Scientist: The target is bovine Rho-related GTP-binding protein RhoH: MLSSIKCVLVGDSAVGKTSLLVRFTSETFPEAYKPTVYENTGVDVLMDGIQISLGLWDTAGNDAFRSIRPLSYQQADVVLMCYSVANHNSFLNLKNKWIGEVRSNLPCTPVLVVATQTDQREVGPHRASCVNAIEGKRLAQDVRAKGYLECSALSNRGVQQVFECAVRTAVNQARRRNRRRFFSINEC

The starting design is a 66-residue minibinder: MEELVRELKELFEKYGLEWIGADREYKNAMEAYDYAYDSSMKSGSTNQKAIFRIYNLMKKYIAAEE

A model of the two together, with the target as the first chain:
């Protein structure tokens, strides 16, 4: 069983990955959220009574950082592929850019598709043009994600569930890989 | 660029990592990064704390070049 989980968030820079991380860490461990030391990138979470160290990696999404993103991928246990429902290009880029990069660096690591900023569907001038959940679920199926989740850091909706699902997904994948090594199979 | 190489050397020394080519002169920041990345992969160690600090150092310098 994993005692430590590396969770990597990927996606375009404008999808609110940082805001999602800030909301989650301030809600779960307020006293652990101190902006004074960059080496303190994870939180302890309780899952079914078990304390797990969850490392959270926010990747820089623009192409200037393409050559260094592989450092963040190393030994990742789960990847959150994030798009904003209010930013259609970020949605297209999960299929056109991010899944290819992730699978190339992490062929065996489970991915989850995460729709962010879902508050934008309810208000504002662009609510009719937001990506809907049916489109998001179809993308998750197309990229063979282990799940699809929706959240809003602004309204604090779905945030805890995203990271709980990330932890469960990582644990399940680790158990699956141990079974395959026992049967001498080199598959994901 | 000389500042990047110095900071990378300090990180490698702090975490006991081997950096092949740490004493060579580099043409640019990306060449220095390529050697640092290659060394972190070839050390056989997956010190996530070190990798995280190397990642954030490179992110800082790349952002400054934009």
């Amino acid at each position: 069983m994993l005692s430590s989980i590396k969770c990597v968030l990927v996606g375009d820079s404008a999808v609110g990955k940082t805001s999602l991380l800030v909301r989650f860490t301030s809600e779960t461990f307020p006293e652990a959220y101190k902006p004074t030391v960059y080496e303190n990138t994870g939180v302890d979470v309780l899952m079914d009574g078990i304390q797990i160290s969850l490392g959270l990696w926010d990747t820089a999404g623009n192409d200037a950082f393409r050559s260094i993103r592989p450092l963040s991928y190393q030994q990742a246990d789960v990847v959150l592929m994030c798009y904003s429902v209010a930013n259609h290009n970020s949605f297209l880029n999960l299929k056109n850019k991010w899944i290819g990069e992730v699978r190339s660096n992490l062929p065996c690591t489970p991915v989850l598709v995460v729709a962010t900023q879902t508050d934008q569907r309810e208000v504002g001038p662009h609510r009719a043009s937001c990506v809907n959940a049916i489109e998001g679920k179809r993308l998750a199926q197309d990229v063979r994600a282990k799940g699809y989740l929706e959240c809003s850091a602004l309204s604090n909706r779905g945030v805890q569930q995203v990271f709980e699902c990330a932890v469960r997904t990582a644990v399940n994948q680790a158990r699956r890989r141990n079974r395959r090594r026992f049967f001498s199979i080199n598959e994901c | 660029m000389e500042e990047l190489v110095r900071e990378l050397k300090e990180l490698f020394e702090k975490y006991g990592l081997e950096w092949i080519g740490a004493d060579r002169e580099y043409k640019n920041a990306m060449e220095a990064y390529d050697y640092a990345y290659d060394s972190s992969m070839k050390s056989g160690s997956t010190n996530q704390k070190a990798i995280f600090r190397i990642y954030n150092l490179m992110k800082k310098y790349i952002a400054a070049e934009e």

What is the site like?

Colleague: It spans RhoH's strand residues Lys6 and Trp57, helical residues including Phe65, Ile68 and Leu71, and polar loop residues such as Glu39, Gln74 and Gln75. All structures and binding effects here are computed, not measured. The starting design, our first baseline, has no reliable placement on the target.

Scientist: Do the binder substitutions Gln48 to Trp and Ile51 to Asn reduce predicted binding?

Colleague: Yes, they reduce it. Both sit in helix 3, but neither design docks reliably, so contacts cannot explain the loss.

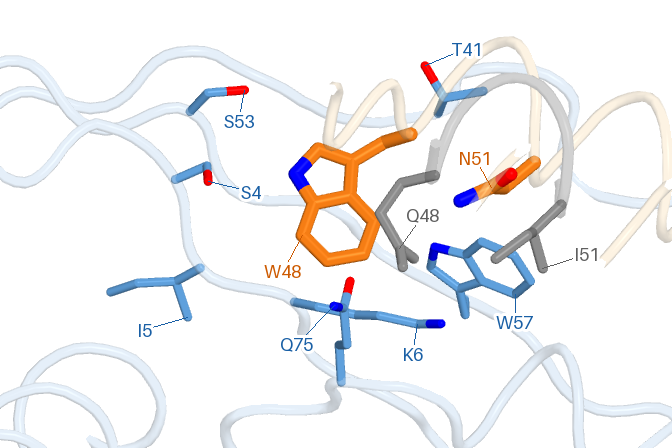
Gln48 to Trp and Ile51 to Asn, with old side chains gray, new ones orange, and target residues including Lys6 and Trp57 blue. In every panel, a dashed line is a polar contact in that particular model; only those that persist from model to model count as bonds in the text.

Scientist: Is Met30 to Ile with Ile51 to Glu better, worse or the same?

Colleague: Worse, by prediction. Placement stays uncertain after these changes in helices 2 and 3, though charging a hydrophobic position could be costly.

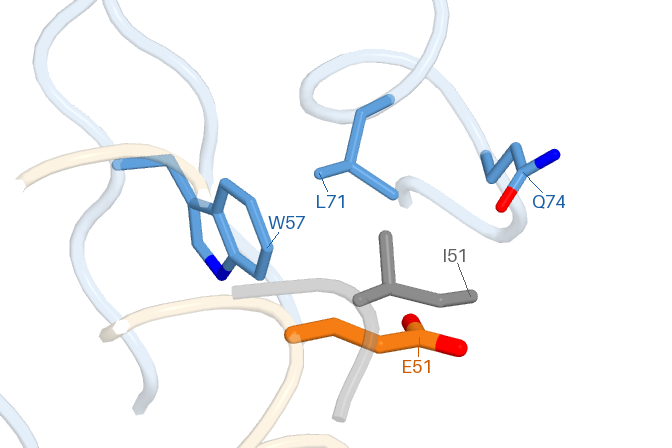
Ile51 to Glu, with target Trp57, Leu71 and Gln74.

Scientist: Would Met30 to Gln with Phe52 to Trp disrupt binding?

Colleague: Yes, modelled binding suffers. Helix 2 gains an amide and helix 3 a larger ring, with no trustworthy pose to interpret.

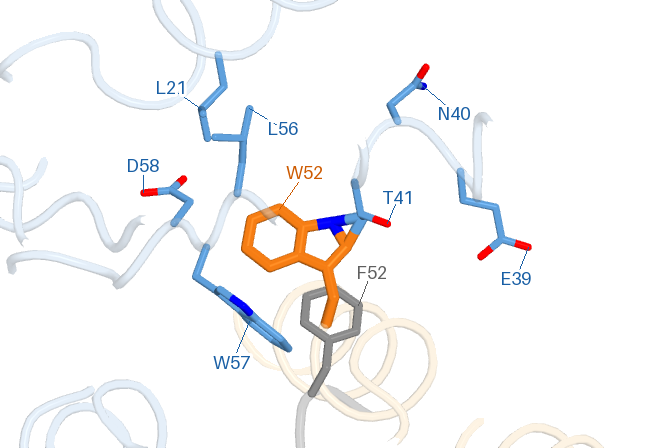
Phe52 to Trp, with target Glu39, Thr41 and Trp57.

Scientist: Do Tyr37 to Gln and Phe52 to Tyr make a weaker binder?

Colleague: Yes, it is predicted to be weaker. Helix 2 loses a ring and helix 3 gains a hydroxyl, but docking remains unresolved.

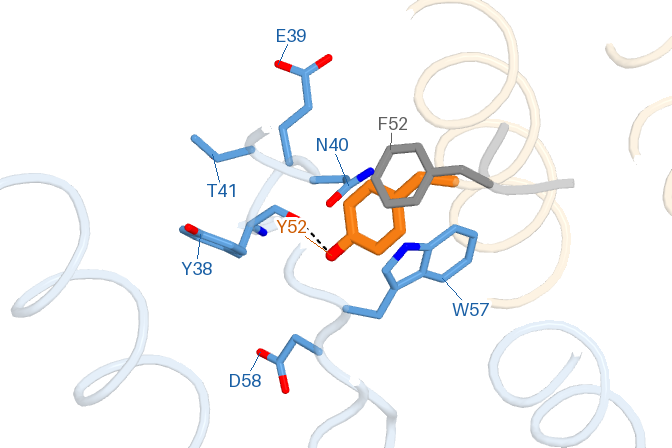
Phe52 to Tyr, with target Glu39, Thr41 and Trp57.

Scientist: Arg53 to Ile with Met58 to Thr: keep or toss?

Colleague: Toss; expected binding worsens. Two beta-branched residues might strain helix 3, though there are no dependable contacts to consult.

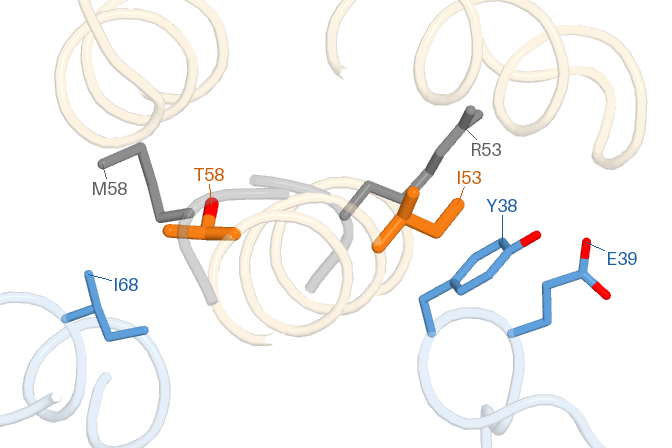
Arg53 to Ile and Met58 to Thr, with target Tyr38, Glu39 and Ile68.

Scientist: Do Tyr37 to Met and Ile62 to Phe reduce binding?

Colleague: Yes, in the predictions. These hydrophobic replacements in helices 2 and 3 leave the pose unsettled, and the start remains the baseline.

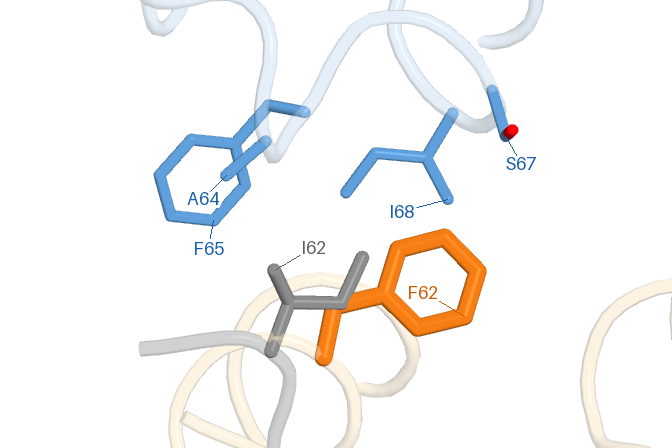
Ile62 to Phe, with target Ala64, Phe65 and Ile68.

Scientist: Is Tyr37 to Val better, worse or the same?

Colleague: Far better in predicted binding, and it becomes the baseline. The binder now has a credible pose, with Val37 in helix 2 against target Ile68 and Leu71. A compact, branched hydrophobe probably fits this patch better than a bulky ring.

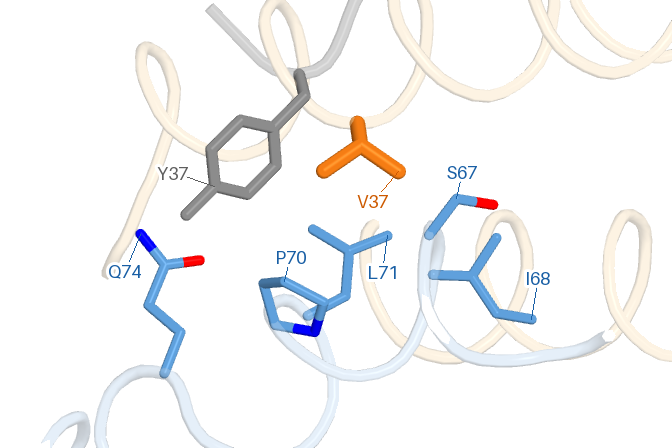
Tyr37 to Val, with target Ile68, Pro70 and Leu71.

Scientist: Would Ser45 to Thr disrupt binding?

Colleague: No, predicted binding looks undisturbed, and the baseline stays. Either loop residue only grazes target Gln75. Binder Phe52 gains contact with target Asn40, without evident benefit.

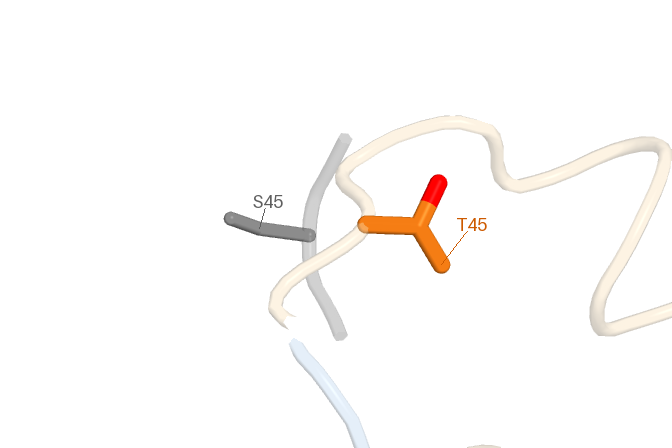
Ser45 to Thr, with the old binder laid onto the new pose and no target residue close enough to draw.

Scientist: Do Met30 to Gln and Ser40 to Val make a weaker binder?

Colleague: No, a stronger one by prediction, so both helix 2 substitutions carry forward. Gln30 hydrogen-bonds to target Ser67, which methionine only brushed. Val40 meets target Leu71 as serine did, presumably a better hydrophobic match.

Elsewhere, the backbone hydrogen bond to target Gln74 passes from binder Met41 to Ser45, while binder Thr46 and Gln48 settle against target Gln75 and Lys6, respectively. Neither substitution can take sole credit.

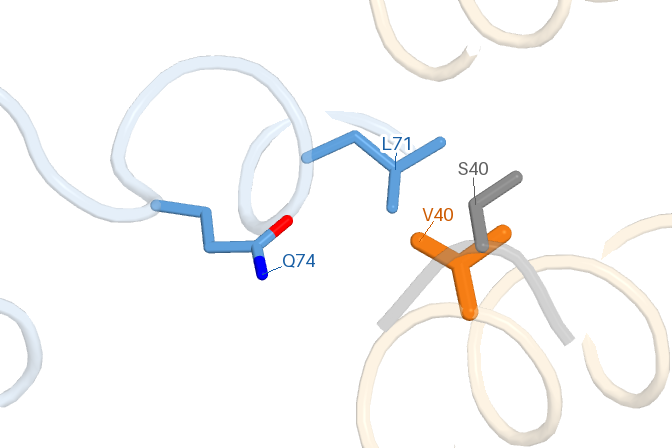
Ser40 to Val, with target Leu71 and Gln74.

Scientist: Thr46 to His: keep or toss?

Colleague: Toss; computed binding worsens sharply. This loop position trades packing against target Gln75 for a hydrogen bond to it, while binder Ser45 and Lys59 lose hydrogen bonds to target Gln74 and Asp58. The ring may fit poorly, but the contacts hardly explain so large a drop.

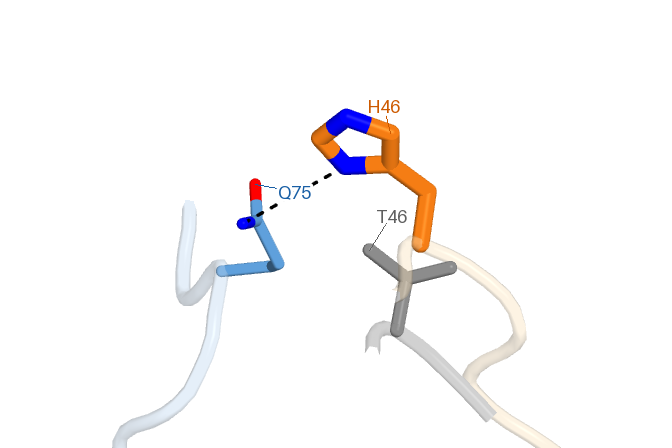
Thr46 to His, with target Gln75.

Scientist: Does Asn56 to Asp reduce binding?

Colleague: Yes, predicted binding falls steeply, and the pose becomes unreliable. Asn56 in helix 3 has no consistent target contact to lose, but the added negative charge might repel nearby target Glu39.

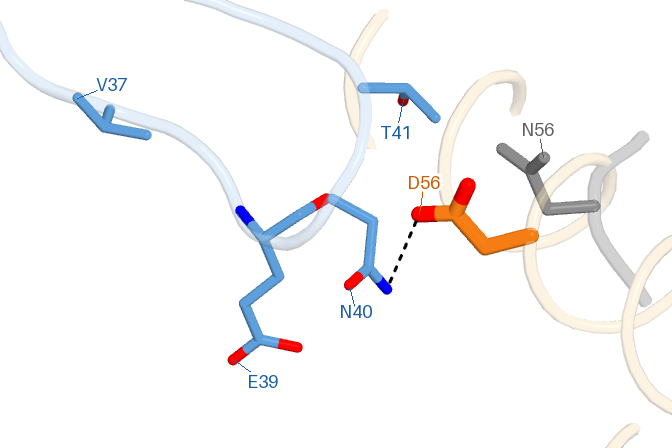
Asn56 to Asp, with target Glu39, Asn40 and Thr41.

Scientist: How does Lys59 to Met with Ala63 to Ile compare with the baseline?

Colleague: It is predicted to be worse. In helix 3, Met59 keeps contact with target Phe65 and adds Ile68, and Ile63 rests on Phe65, which alanine scarcely reached. However, hydrogen bonds from binder Lys59 and Tyr55 to the target backbone at Asp58 and Ala60 disappear, as does binder Gln48's packing against target Lys6. The extra hydrophobic contact apparently fails to compensate.

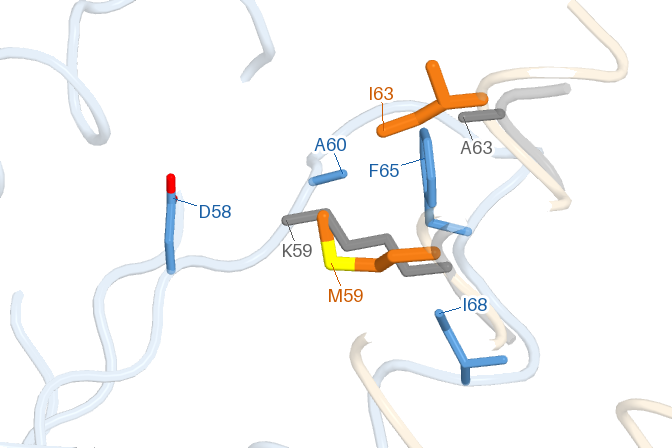
Lys59 to Met and Ala63 to Ile, with target Asp58, Ala60, Phe65 and Ile68.

Scientist: Would Val37 to Tyr with Phe52 to Met disrupt binding?

Colleague: Yes, severely, in the model. Tyr37 touches target Pro70 and Leu71 instead of Ile68 and Leu71. Met52 retains target Thr41 and Trp57 but loses Tyr38 and Glu39. The earlier round changing position 37 alone implicates tyrosine, though losing the Phe52 ring may also hurt.

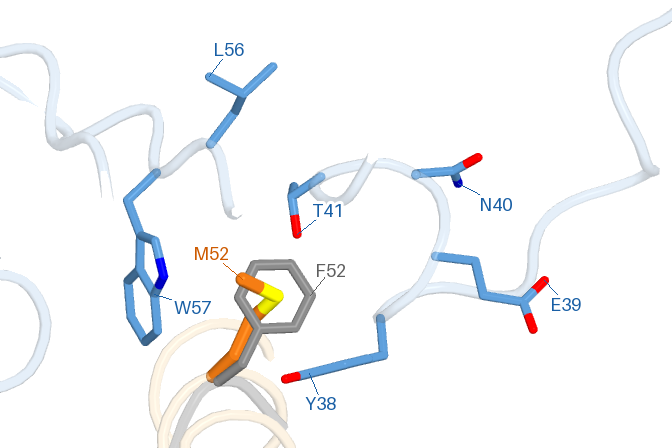
Phe52 to Met, with target Tyr38, Glu39, Thr41 and Trp57.

Scientist: Does Gln48 to Phe weaken the binder?

Colleague: Yes, it is expected to be much weaker. Glutamine hydrogen-bonds to target Lys6 and Gln75, which phenylalanine cannot do. The ring instead lies against target Lys6, Val8 and Ser53 through Gly55. The pose shifts and binder Val37 leaves target Leu71, suggesting that the amide helps position the binder.

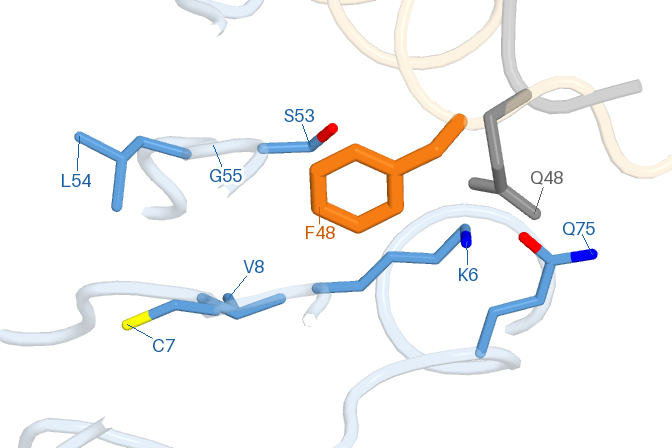
Gln48 to Phe, with target Lys6, Val8, Leu54 and Gln75.

Scientist: Gln48 to Met with Phe52 to Met: keep or toss?

Colleague: Toss; predicted binding declines. Met48 touches target Gln74 and Gln75 without glutamine's hydrogen bonds. Met52 keeps target Glu39 and Trp57 but exchanges Tyr38 and Thr41 for Asn40. Either the missing amide or the missing ring could be responsible.

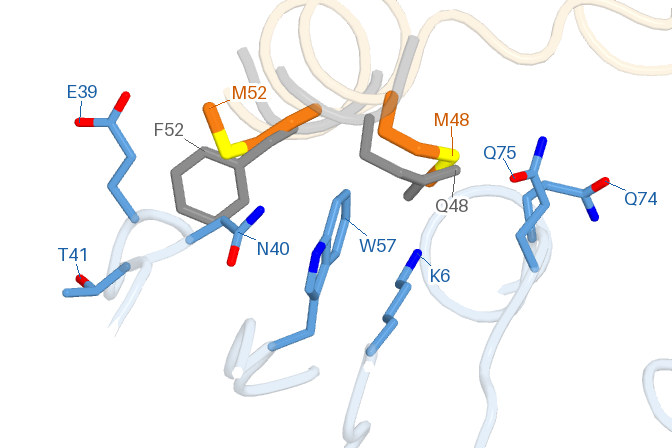
Phe52 to Met and Gln48 to Met, with target Lys6, Trp57 and Gln75.

Scientist: Does Ile62 to Arg reduce binding?

Colleague: Yes, the predicted loss is large, and no reliable pose remains. Ile62 in helix 3 nestles among target Ala64, Phe65 and Ile68, a nonpolar patch likely to resist a long, charged side chain.

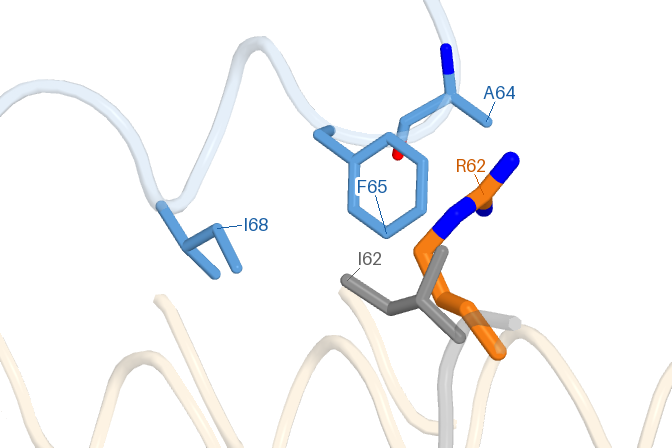
Ile62 to Arg laid onto the earlier design's pose, with target Ala64, Phe65 and Ile68.

Scientist: Is Ser45 to Thr with Glu66 to Gln better, worse or the same?

Colleague: Better, by prediction, and both are kept. At the binder's tip, neutral Gln66 rests against target Ala64, which glutamate only skimmed. Thr45 grazes target Gln75 and gives up the backbone bond to Gln74.

Target Gln74 instead gains packing from binder Met41 and a hydrogen bond to its backbone from binder Gln48. Binder Lys59 swaps its bond to target Asp58 for contact with Ala60. Thr45 alone made little difference on an earlier baseline, which points tentatively to Gln66 or the combination.

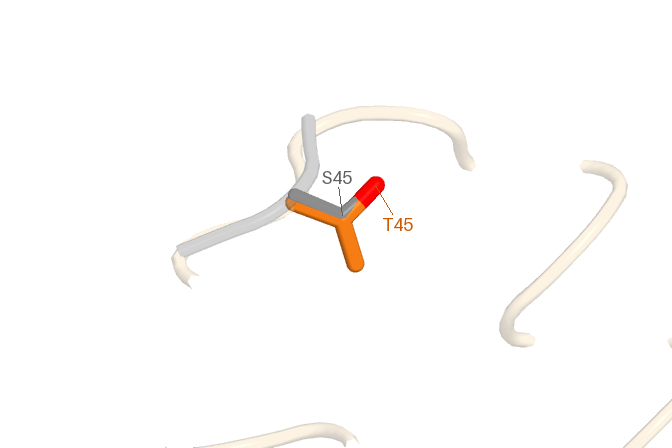
Ser45 to Thr, with no target residue close enough to draw.

Scientist: Which design is best overall?

Colleague: The one from that round: MEELVRELKELFEKYGLEWIGADREYKNAQEAYDYAVDSVMKSGTTNQKAIFRIYNLMKKYIAAEQ

It carries Met30 to Gln, Tyr37 to Val, Ser40 to Val, Ser45 to Thr and Glu66 to Gln. Its predicted binding is far better than the start's, with a confidently modelled interface.

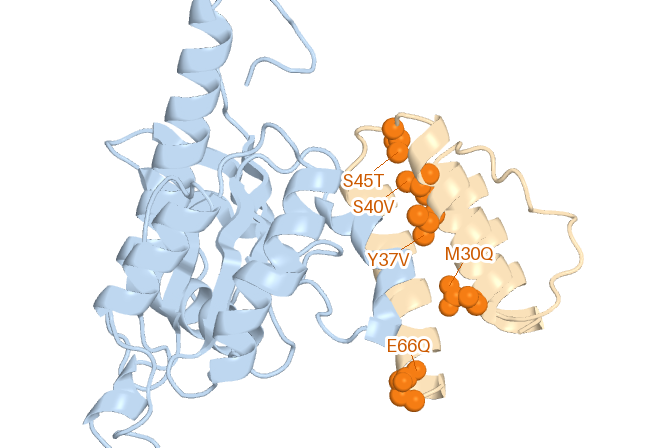
The final complex, with the target pale blue, the binder pale orange and side chains that differ from the start as orange spheres.

Scientist: What does this target want from a binder?

Colleague: The predictions favor a hydrophobic center. Compact Val37, the clearest single gain, joins binder Val40, Ile51, Met58 and Ile62 in covering the target surface formed by Trp57, Phe65, Ile68 and Leu71. The binder's aromatic Phe52 and Tyr55 both meet target Trp57.

Around that center, they favor polar partners: binder Gln30 for target Ser67, binder Gln48 for target Lys6 and Gln75, and binder Lys49 in a salt bridge with target Glu39. They also favor retaining the binder's small Thr46 and neutral Asn56.

The modelled choices to avoid in the binder are tyrosine at 37, histidine at 46, phenylalanine at 48, aspartate at 56 and arginine at 62. Replacing Ile51, Phe52 or Lys59 also looks unfavorable, although that evidence comes only from paired substitutions.